Engineer: The target is the glucose-specific EIIA component of the PTS system from Bacillales: MFKKLFGLDKKAKNEAASPQEELIYAPLNGTLVDIEDVPDPTFAQKMMGDGFAIDPRDGHVVAPVAGEIVQVFPTKHAVGIKTPGGAELLIHIGLETVNMKGEGFTAHVKEGDKVNVGDALVDFDLELVKEKAESTVTPVVVTNIDQLAVFEKQAATETKAGETSLVTIKVQG

The starting nanobody, numbered sequentially, is: QVQLVESGGGLVQPGRSLRLSCAASGYEFTFQVMAWYRQAPGKQRELVASISRGGRTLYADSVKGRFTISRDNGKNTVYLQMNSLKPEDTAVYYCNVGIYEYWGQGTQVTVSS

Predicted complex (target, then binder):
């Protein structure tokens, strides 16, 4: 007879894991802008995903999440981050800032770097962006939004970099 | 390296159709949104249509109902079906990926009787 008998209840490794929810913090000091109000249809109509934007008060961009830097764009105006839970974020500094060809942008990270919330990513010259770009408004989007089980935005008016929690996310397993 | 190869342009009579394609190669993150832009002589480059990996689309008002953008995510290829072509559609059409970072060489579309 093949049947295996279990006379004892052996519970060694069936502990429930904590939920894998992750928080997205503001990457900039500034004023929160709804993604729909971004003056660029690609972002406002959620082509790149869903999220928020910030009208920055200064040029100090910090990591909004813990994770791995998956891309620093050649002109340093945009940074991609993948979280431990599998969410993919894009921070796009200003609008049409690719046309500045890197002028005024200094990256503090490179592809493959691990970051924690609040770590420096990019410093940019806010006054130069105001002068040369279409807008300073800086979208922050989850690009793989269709893979999320949780996507809950919090209300805010002003943001503090690395401190203001703006979105709760969880990637669907 | 990101590479973009456009094809499908040409000379056609008003009312006819063309289908453009753009095959992209490079890093997967770069192709979240793929787009077609156009530039007529003496004009600024303008968006024609864009499509996300998930299938969300955006069209310029001047082409709605006549043009259809589509993509094959397995091949990282974007298409533009251009129906009911008009002389004002005459332009060089450019493929774009990477949030305006990467552009193709362009393909000429000429609509003339």
């Amino acid at each position: 007879m093949f049947k295996k008998l279990f006379g004892l209840d052996k519970k060694a490794k069936n502990e429930a894991a904590s939920p894998q929810e992750e928080l997205i913090y503001a990457p900039l000091n500034g004023t929160l802008v709804d993604i729909e109000d971004v003056p660029d249809p690609t972002f406002a109509q959620k082509m790149m995903g869903d999220g928020f934007a910030i009208d920055p008060r200064d040029g100090h961009v910090v990591a909004p999440v813990a994770g791995e830097i998956v891309q620093v764009f050649p002109t340093k105006h945009a940074v991609g981050i993948k979280t431990p839970g599998g969410a993919e974020l894009l921070i796009h500094i200003g609008l049409e800032t690719v046309n500045m060809k890197g002028e005024g942008f200094t990256a503090h990270v490179k592809e493959g770097d691990k970051v924690n919330v609040g770590d420096a990513l990019v410093d940019f010259d806010l006054e130069l962006v105001k002068e040369k770009a279409e807008s300073t408004v800086t979208p922050v989007v989850v690009t793989n939004i269709d893979q999320l089980a949780v996507f809950e935005k919090q209300a805010a008016t002003e943001t503090k970099a690395g401190e203001t929690s703006l979105v709760t996310i969880k990637v669907q397993g | 390296q990101v590479q973009l190869v456009e094809s499908g342009g040409g000379l056609v009579q008003p009312g006819r159709s063309l289908r453009l394609s753009c095959a992209a190669s490079g890093y997967e993150f770069t192709f979240q949104v793929m787009a077609w832009y156009r530039q007529a002589p003496g004009k600024q480059r303008e968006l024609v249509a864009s499509i996300s990996r998930g299938g969300r689309t955006l069209y310029a008002d001047s082409v709605k109902g006549r043009f259809t953008i589509s993509r094959d995510n397995g091949k990282n290829t974007v298409y533009l079906q251009m129906n009911s072509l008009k002389p004002e559609d005459t332009a060089v059409y450019y493929c774009n990926v990477g949030i305006y970072e990467y552009w193709g060489q362009g393909t000429q579309v000429t609509v003339s009787s």

Analyst: All structures and binding effects here are computed, not measured.

Engineer: What does Y100G do in the nanobody's CDR3?

Analyst: Predicted affinity rises, making this mutant the incumbent. Tyr100 hydrogen-bonds to target Asp40 and rests against target Val98, whereas glycine only grazes Val98. Lost contacts cannot explain a gain; perhaps the loop benefits from glycine's backbone freedom.

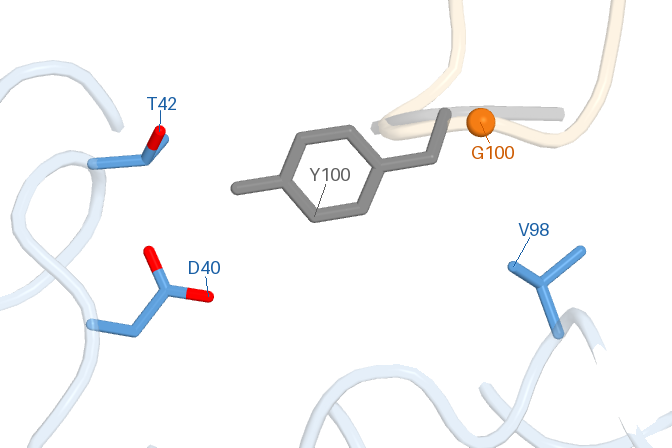
Y100G, with the old side chain gray, the new orange, and target Asp40, Thr42 and Val98 blue. Throughout, dashed lines are the polar contacts of just the one model drawn; some don't hold up in repeat predictions, and the text doesn't count them.

Engineer: And F29P+S50H, in CDR1 and CDR2?

Analyst: It comes out behind in the prediction. Phe29 covers target strand residues including Gly80, Leu89 and Leu90, while proline just brushes target Glu88. His50 adds a hydrogen bond to target Thr42, apparently too little compensation.

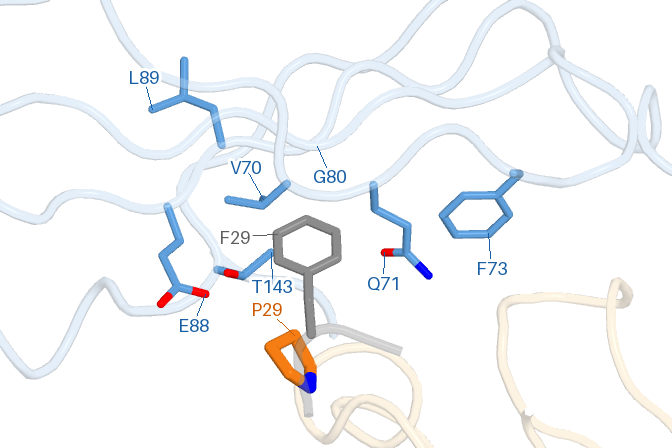
F29P near target Gly80, Glu88 and Leu89.

Engineer: What about T30P+S52Y+Y102F, across all three loops?

Analyst: Predicted affinity falls sharply. In the incumbent, Thr30, Ser52 and Tyr102 meet target Gln71, Met47 and Pro74 respectively. The mutant cannot be placed reliably, so its contacts offer no explanation.

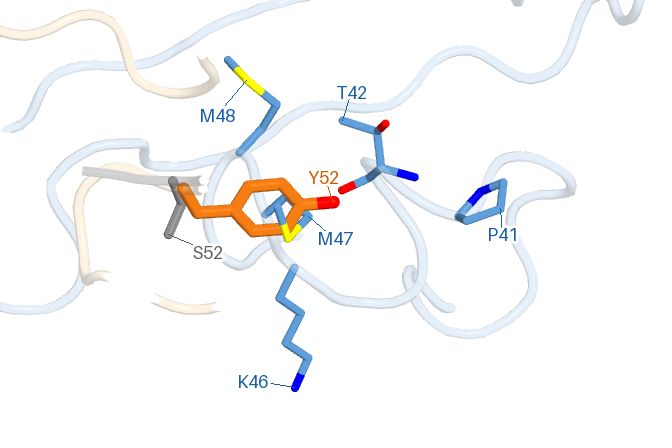
S52Y laid onto the earlier design's pose, near target Lys46, Met47 and Met48.

Engineer: How does F29L+G54H fare?

Analyst: The modelled interaction gets weaker. Leu29 keeps none of phenylalanine's contacts with the target's strands, and a new hydrogen bond from CDR2's His54 to target Asp146 does not seem to offset that.

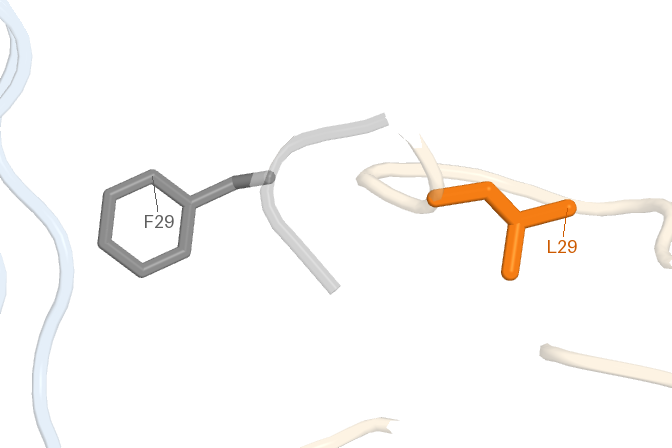
F29L, with the old binder laid onto the new pose.

Engineer: And Q32I+R56Q+L58E?

Analyst: Predicted affinity decreases greatly, and the pose shifts. Ile32 lacks glutamine's hydrogen bond to the backbone of target Met47. Residue 56 moves from target Lys46 and Met47 to the stretch around Ile145, and residue 58 loses target Pro41 and Gln45. No single mutation can be blamed.

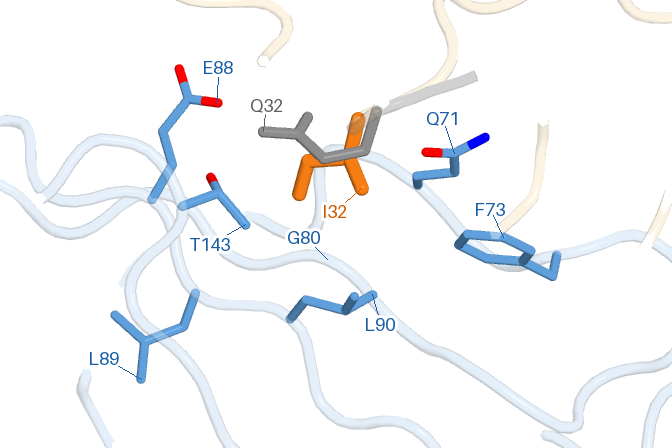
Q32I near target Gln71, Leu90 and Thr143, with the old binder laid onto the new pose.

Engineer: What happens with T30N+Y102D?

Analyst: Predicted affinity falls. Asn30 preserves the hydrogen bond to target Gln71, but the short, charged Asp102 gives up tyrosine's packing against target Pro74. Neighboring Glu101 also loses its hydrogen bond to target Thr75.

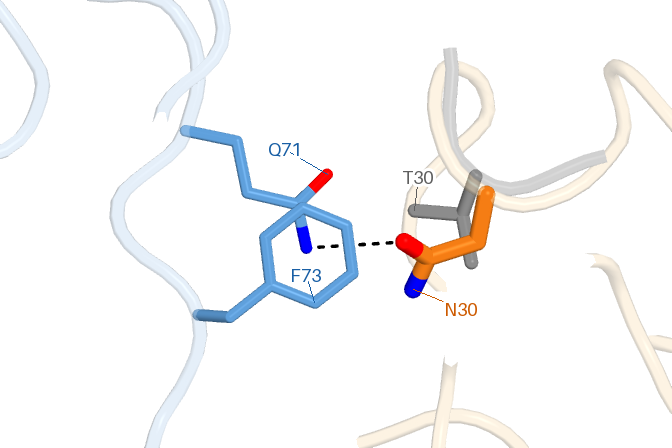
T30N beside target Gln71 and Phe73.

Engineer: And S52D+Y102N?

Analyst: This mutant comes out far behind in the prediction, with no dependable pose. Putting a charge beside target Met47 or removing the ring from target Pro74 could be costly, but that is conjecture.

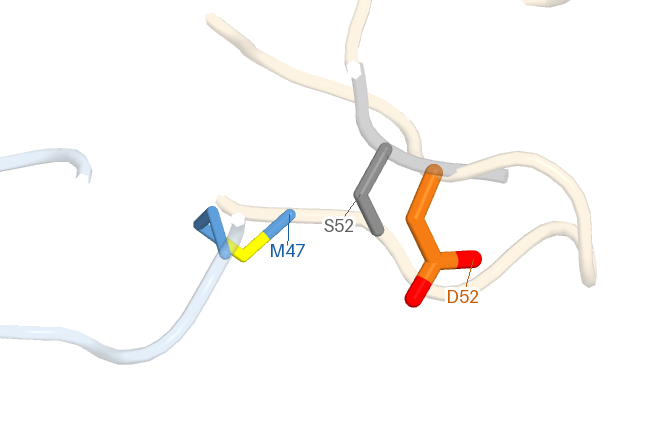
S52D beside target Met47.

Engineer: What of F31M+I99L, in CDR1 and CDR3?

Analyst: The modelled interaction gets stronger, and both mutations carry forward. Residue 31 has no stable target contact either way, and Leu99 meets target Phe43 and Met48 just as isoleucine does. The contacts leave the gain unexplained.

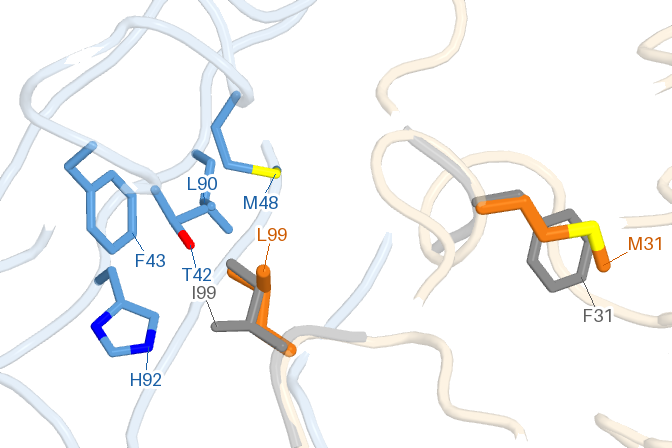
I99L and F31M, with target Phe43, Met48 and His92.

Engineer: How about T30S+E101L?

Analyst: Predicted affinity is essentially unchanged, so the incumbent stays. Ser30, like threonine, skims target Gln71. Leu101 drops glutamate's hydrogen bond to target Thr75 but still lies against Phe73, Pro74 and Val98, suggesting that packing supplies much of this position's value.

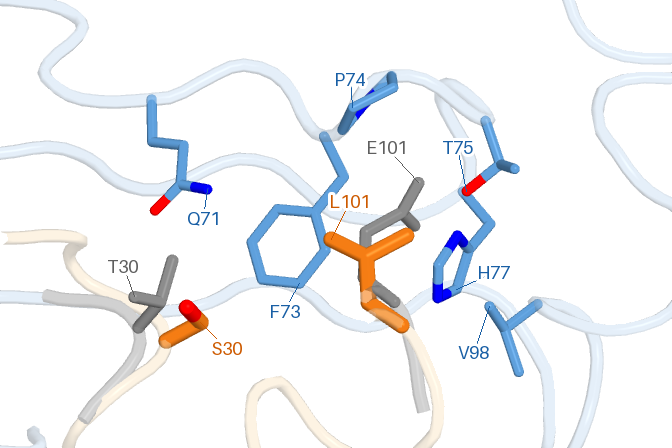
E101L and T30S, with target Gln71, Phe73, Pro74 and Thr75.

Engineer: And V33L+S50R?

Analyst: Predicted affinity decreases. Leu33 touches target Met47 and Met48 as valine does, and Arg50 gains a hydrogen bond to target Thr42. However, Leu99 loses target Met48, so the added bulk may disturb neighboring packing.

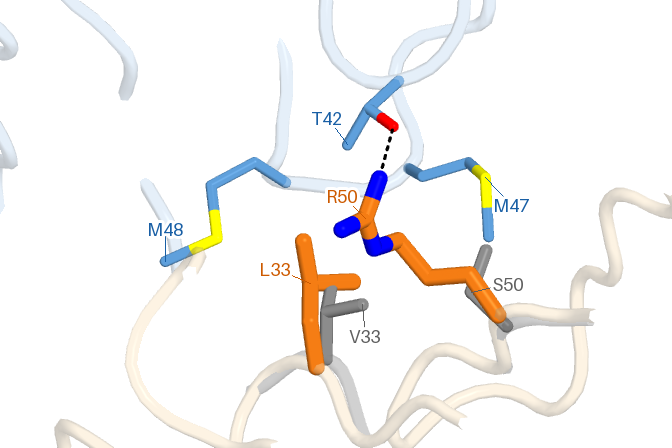
V33L and S50R, with target Thr42, Met47 and Met48.

Engineer: What does L99W do alone?

Analyst: The modelled interaction gets much weaker. Leucine nestles against target Phe43 and Met48, while tryptophan leaves both and only grazes target His77, His92 and Val98. The indole is probably too large for this hydrophobic spot.

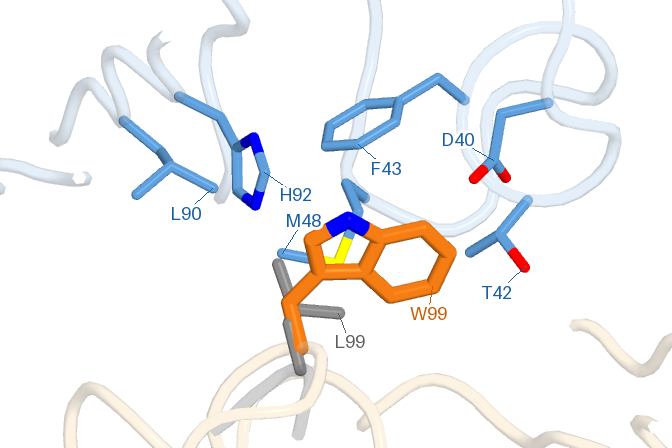
L99W near target Phe43, Met48 and His92.

Engineer: And G100D, next door?

Analyst: Predicted affinity falls steeply. Aspartate, like glycine, hardly reaches target Val98, so direct contacts say little. It may restrict the loop or bring in a charge without a partner.

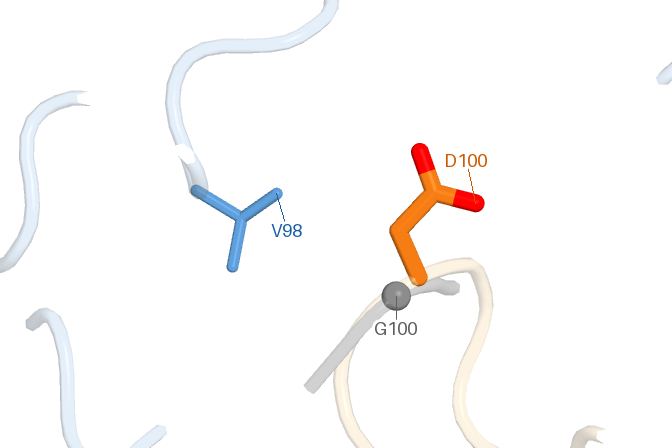
G100D beside target Val98.

Engineer: What about S50R+R56K, both in CDR2?

Analyst: It comes out about level in the prediction and is not kept. Arg50 again hydrogen-bonds to target Thr42, and Lys56 settles against target Met47, but Leu58 loses target Gln45. These changes may cancel.

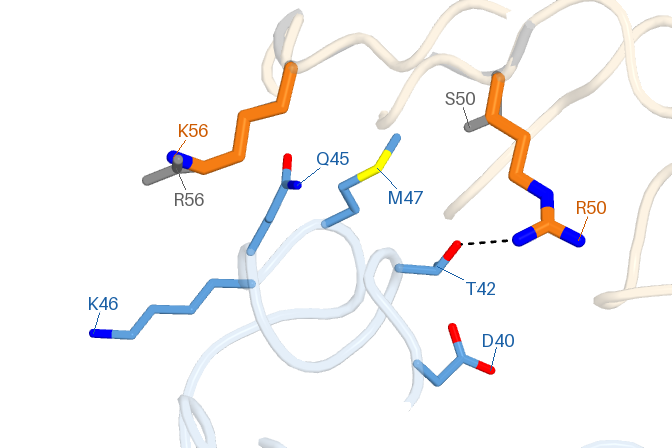
R56K and S50R, with target Thr42, Gln45 and Met47.

Engineer: And T30L+Y102L?

Analyst: Predicted affinity decreases. Leu30 reaches target Phe73, but Leu102 retains neither tyrosine's hydrogen bond to target Gln71 nor its contact with Pro74. Hydrophobicity alone seems insufficient at 102.

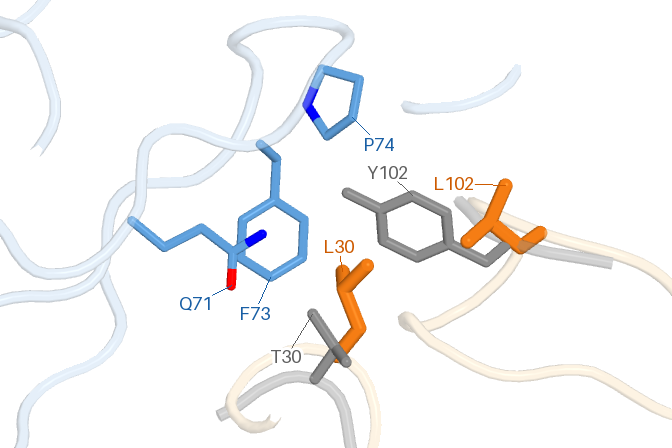
T30L and Y102L, with target Gln71, Phe73 and Pro74.

Engineer: How does G100M compare?

Analyst: It comes out far behind in the prediction. Met100 gains target Phe73, but the binder's Phe29 and Glu101 both lose that ring, and Glu101's hydrogen bond to target Thr75 disappears. With tyrosine, aspartate and methionine all trailing glycine, this position seems to prefer no side chain.

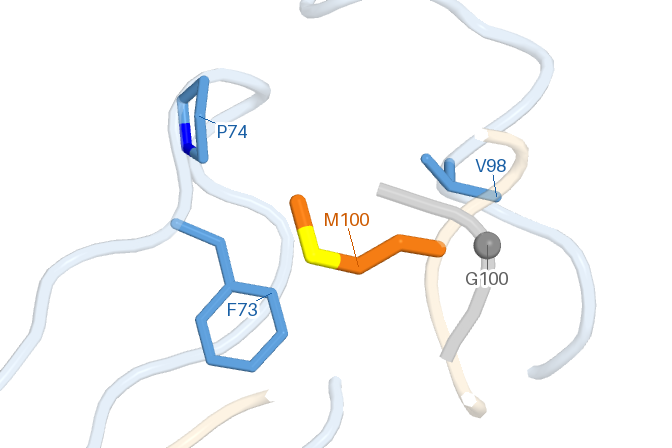
G100M near target Phe73, Pro74 and Val98.

Engineer: And Y27H+F29L+Y102W?

Analyst: Predicted affinity increases, and all three join the incumbent. His27 gains target Val70, while Leu29 keeps only target Phe73 from phenylalanine's broad footprint. Trp102 trades tyrosine's hydrogen bond for wider packing across target Gln71, Phe73 and Pro74, a surface plausibly suited to a large ring. F29L also appears in a losing mutant, so context may matter, and the credit cannot be divided.

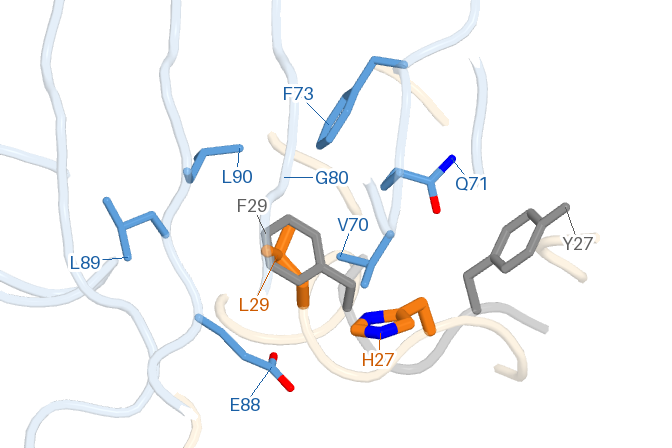
F29L and Y27H, with target Val70, Gln71 and Phe73.

Engineer: What does L29S+G98W give?

Analyst: A large fall in predicted affinity. Ser29 exchanges leucine's contact with target Phe73 for a hydrogen bond to the backbone of target Val70. Trp98 lies against target Gln71 and Phe73, possibly crowding CDR1, where His27 and Thr30 lose their contacts.

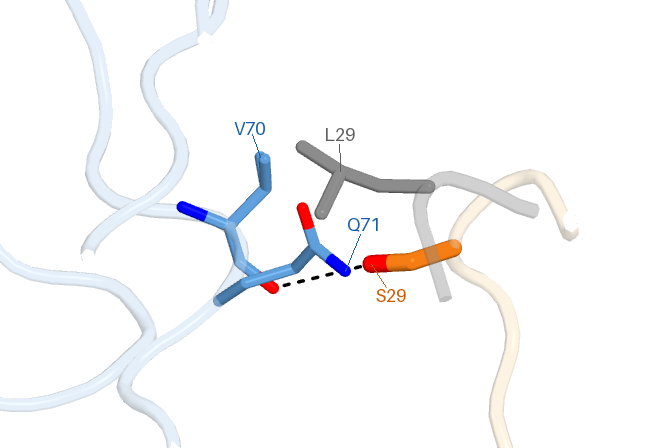
L29S near target Val70 and Gln71, with the old binder laid onto the new pose.

Engineer: And H27Y+Q32G+W102Y?

Analyst: The modelled interaction gets far weaker. Gly32 forfeits glutamine's hydrogen bond to target Met47 and its packing against Met48 and Thr143. Tyr27 meets target Gln71 instead of Val70, and Tyr102 holds only target Pro74. Several losses probably add up.

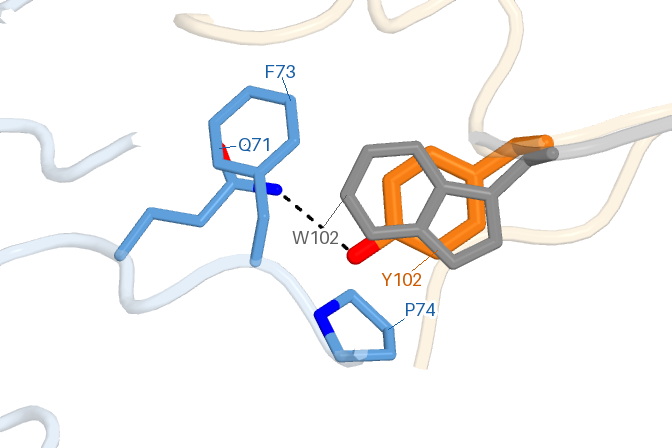
W102Y beside target Gln71, Phe73 and Pro74.

Engineer: Which design is best overall?

Analyst: The one carrying Y27H+F29L+F31M+I99L+Y100G+Y102W, which comes out far ahead of the start in the prediction, with a confidently modelled interface: QVQLVESGGGLVQPGRSLRLSCAASGHELTMQVMAWYRQAPGKQRELVASISRGGRTLYADSVKGRFTISRDNGKNTVYLQMNSLKPEDTAVYYCNVGLGEWWGQGTQVTVSS

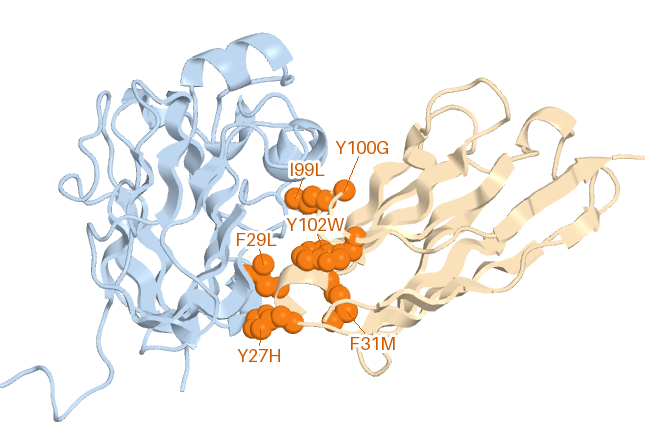
The final complex, with the target pale blue, the binder pale orange and side chains that differ from the start as orange spheres.

Engineer: What does this target want from a binder?

Analyst: The predictions favor covering two largely hydrophobic patches. Around target Phe43, Met47 and Met48, they favor medium aliphatic side chains at binder positions 33, 58 and 99, a small Ser52, and Gln32 and Arg56 hydrogen-bonding to the target's backbone.

Along target Val70 to Thr75, they favor the binder's His27, Leu29 and Thr30 together with a broad aromatic at 102. Position 101 packs about equally well as glutamate or leucine, while 100 does best as glycine.

The clearest things to avoid are tryptophan at 99 and a side chain at 100. Combined mutations also caution, less directly, against replacing Gln32 or Ser52, enlarging Gly98, or removing the ring at 102. Extra hydrogen bonds bring no predicted gain here when existing packing is lost.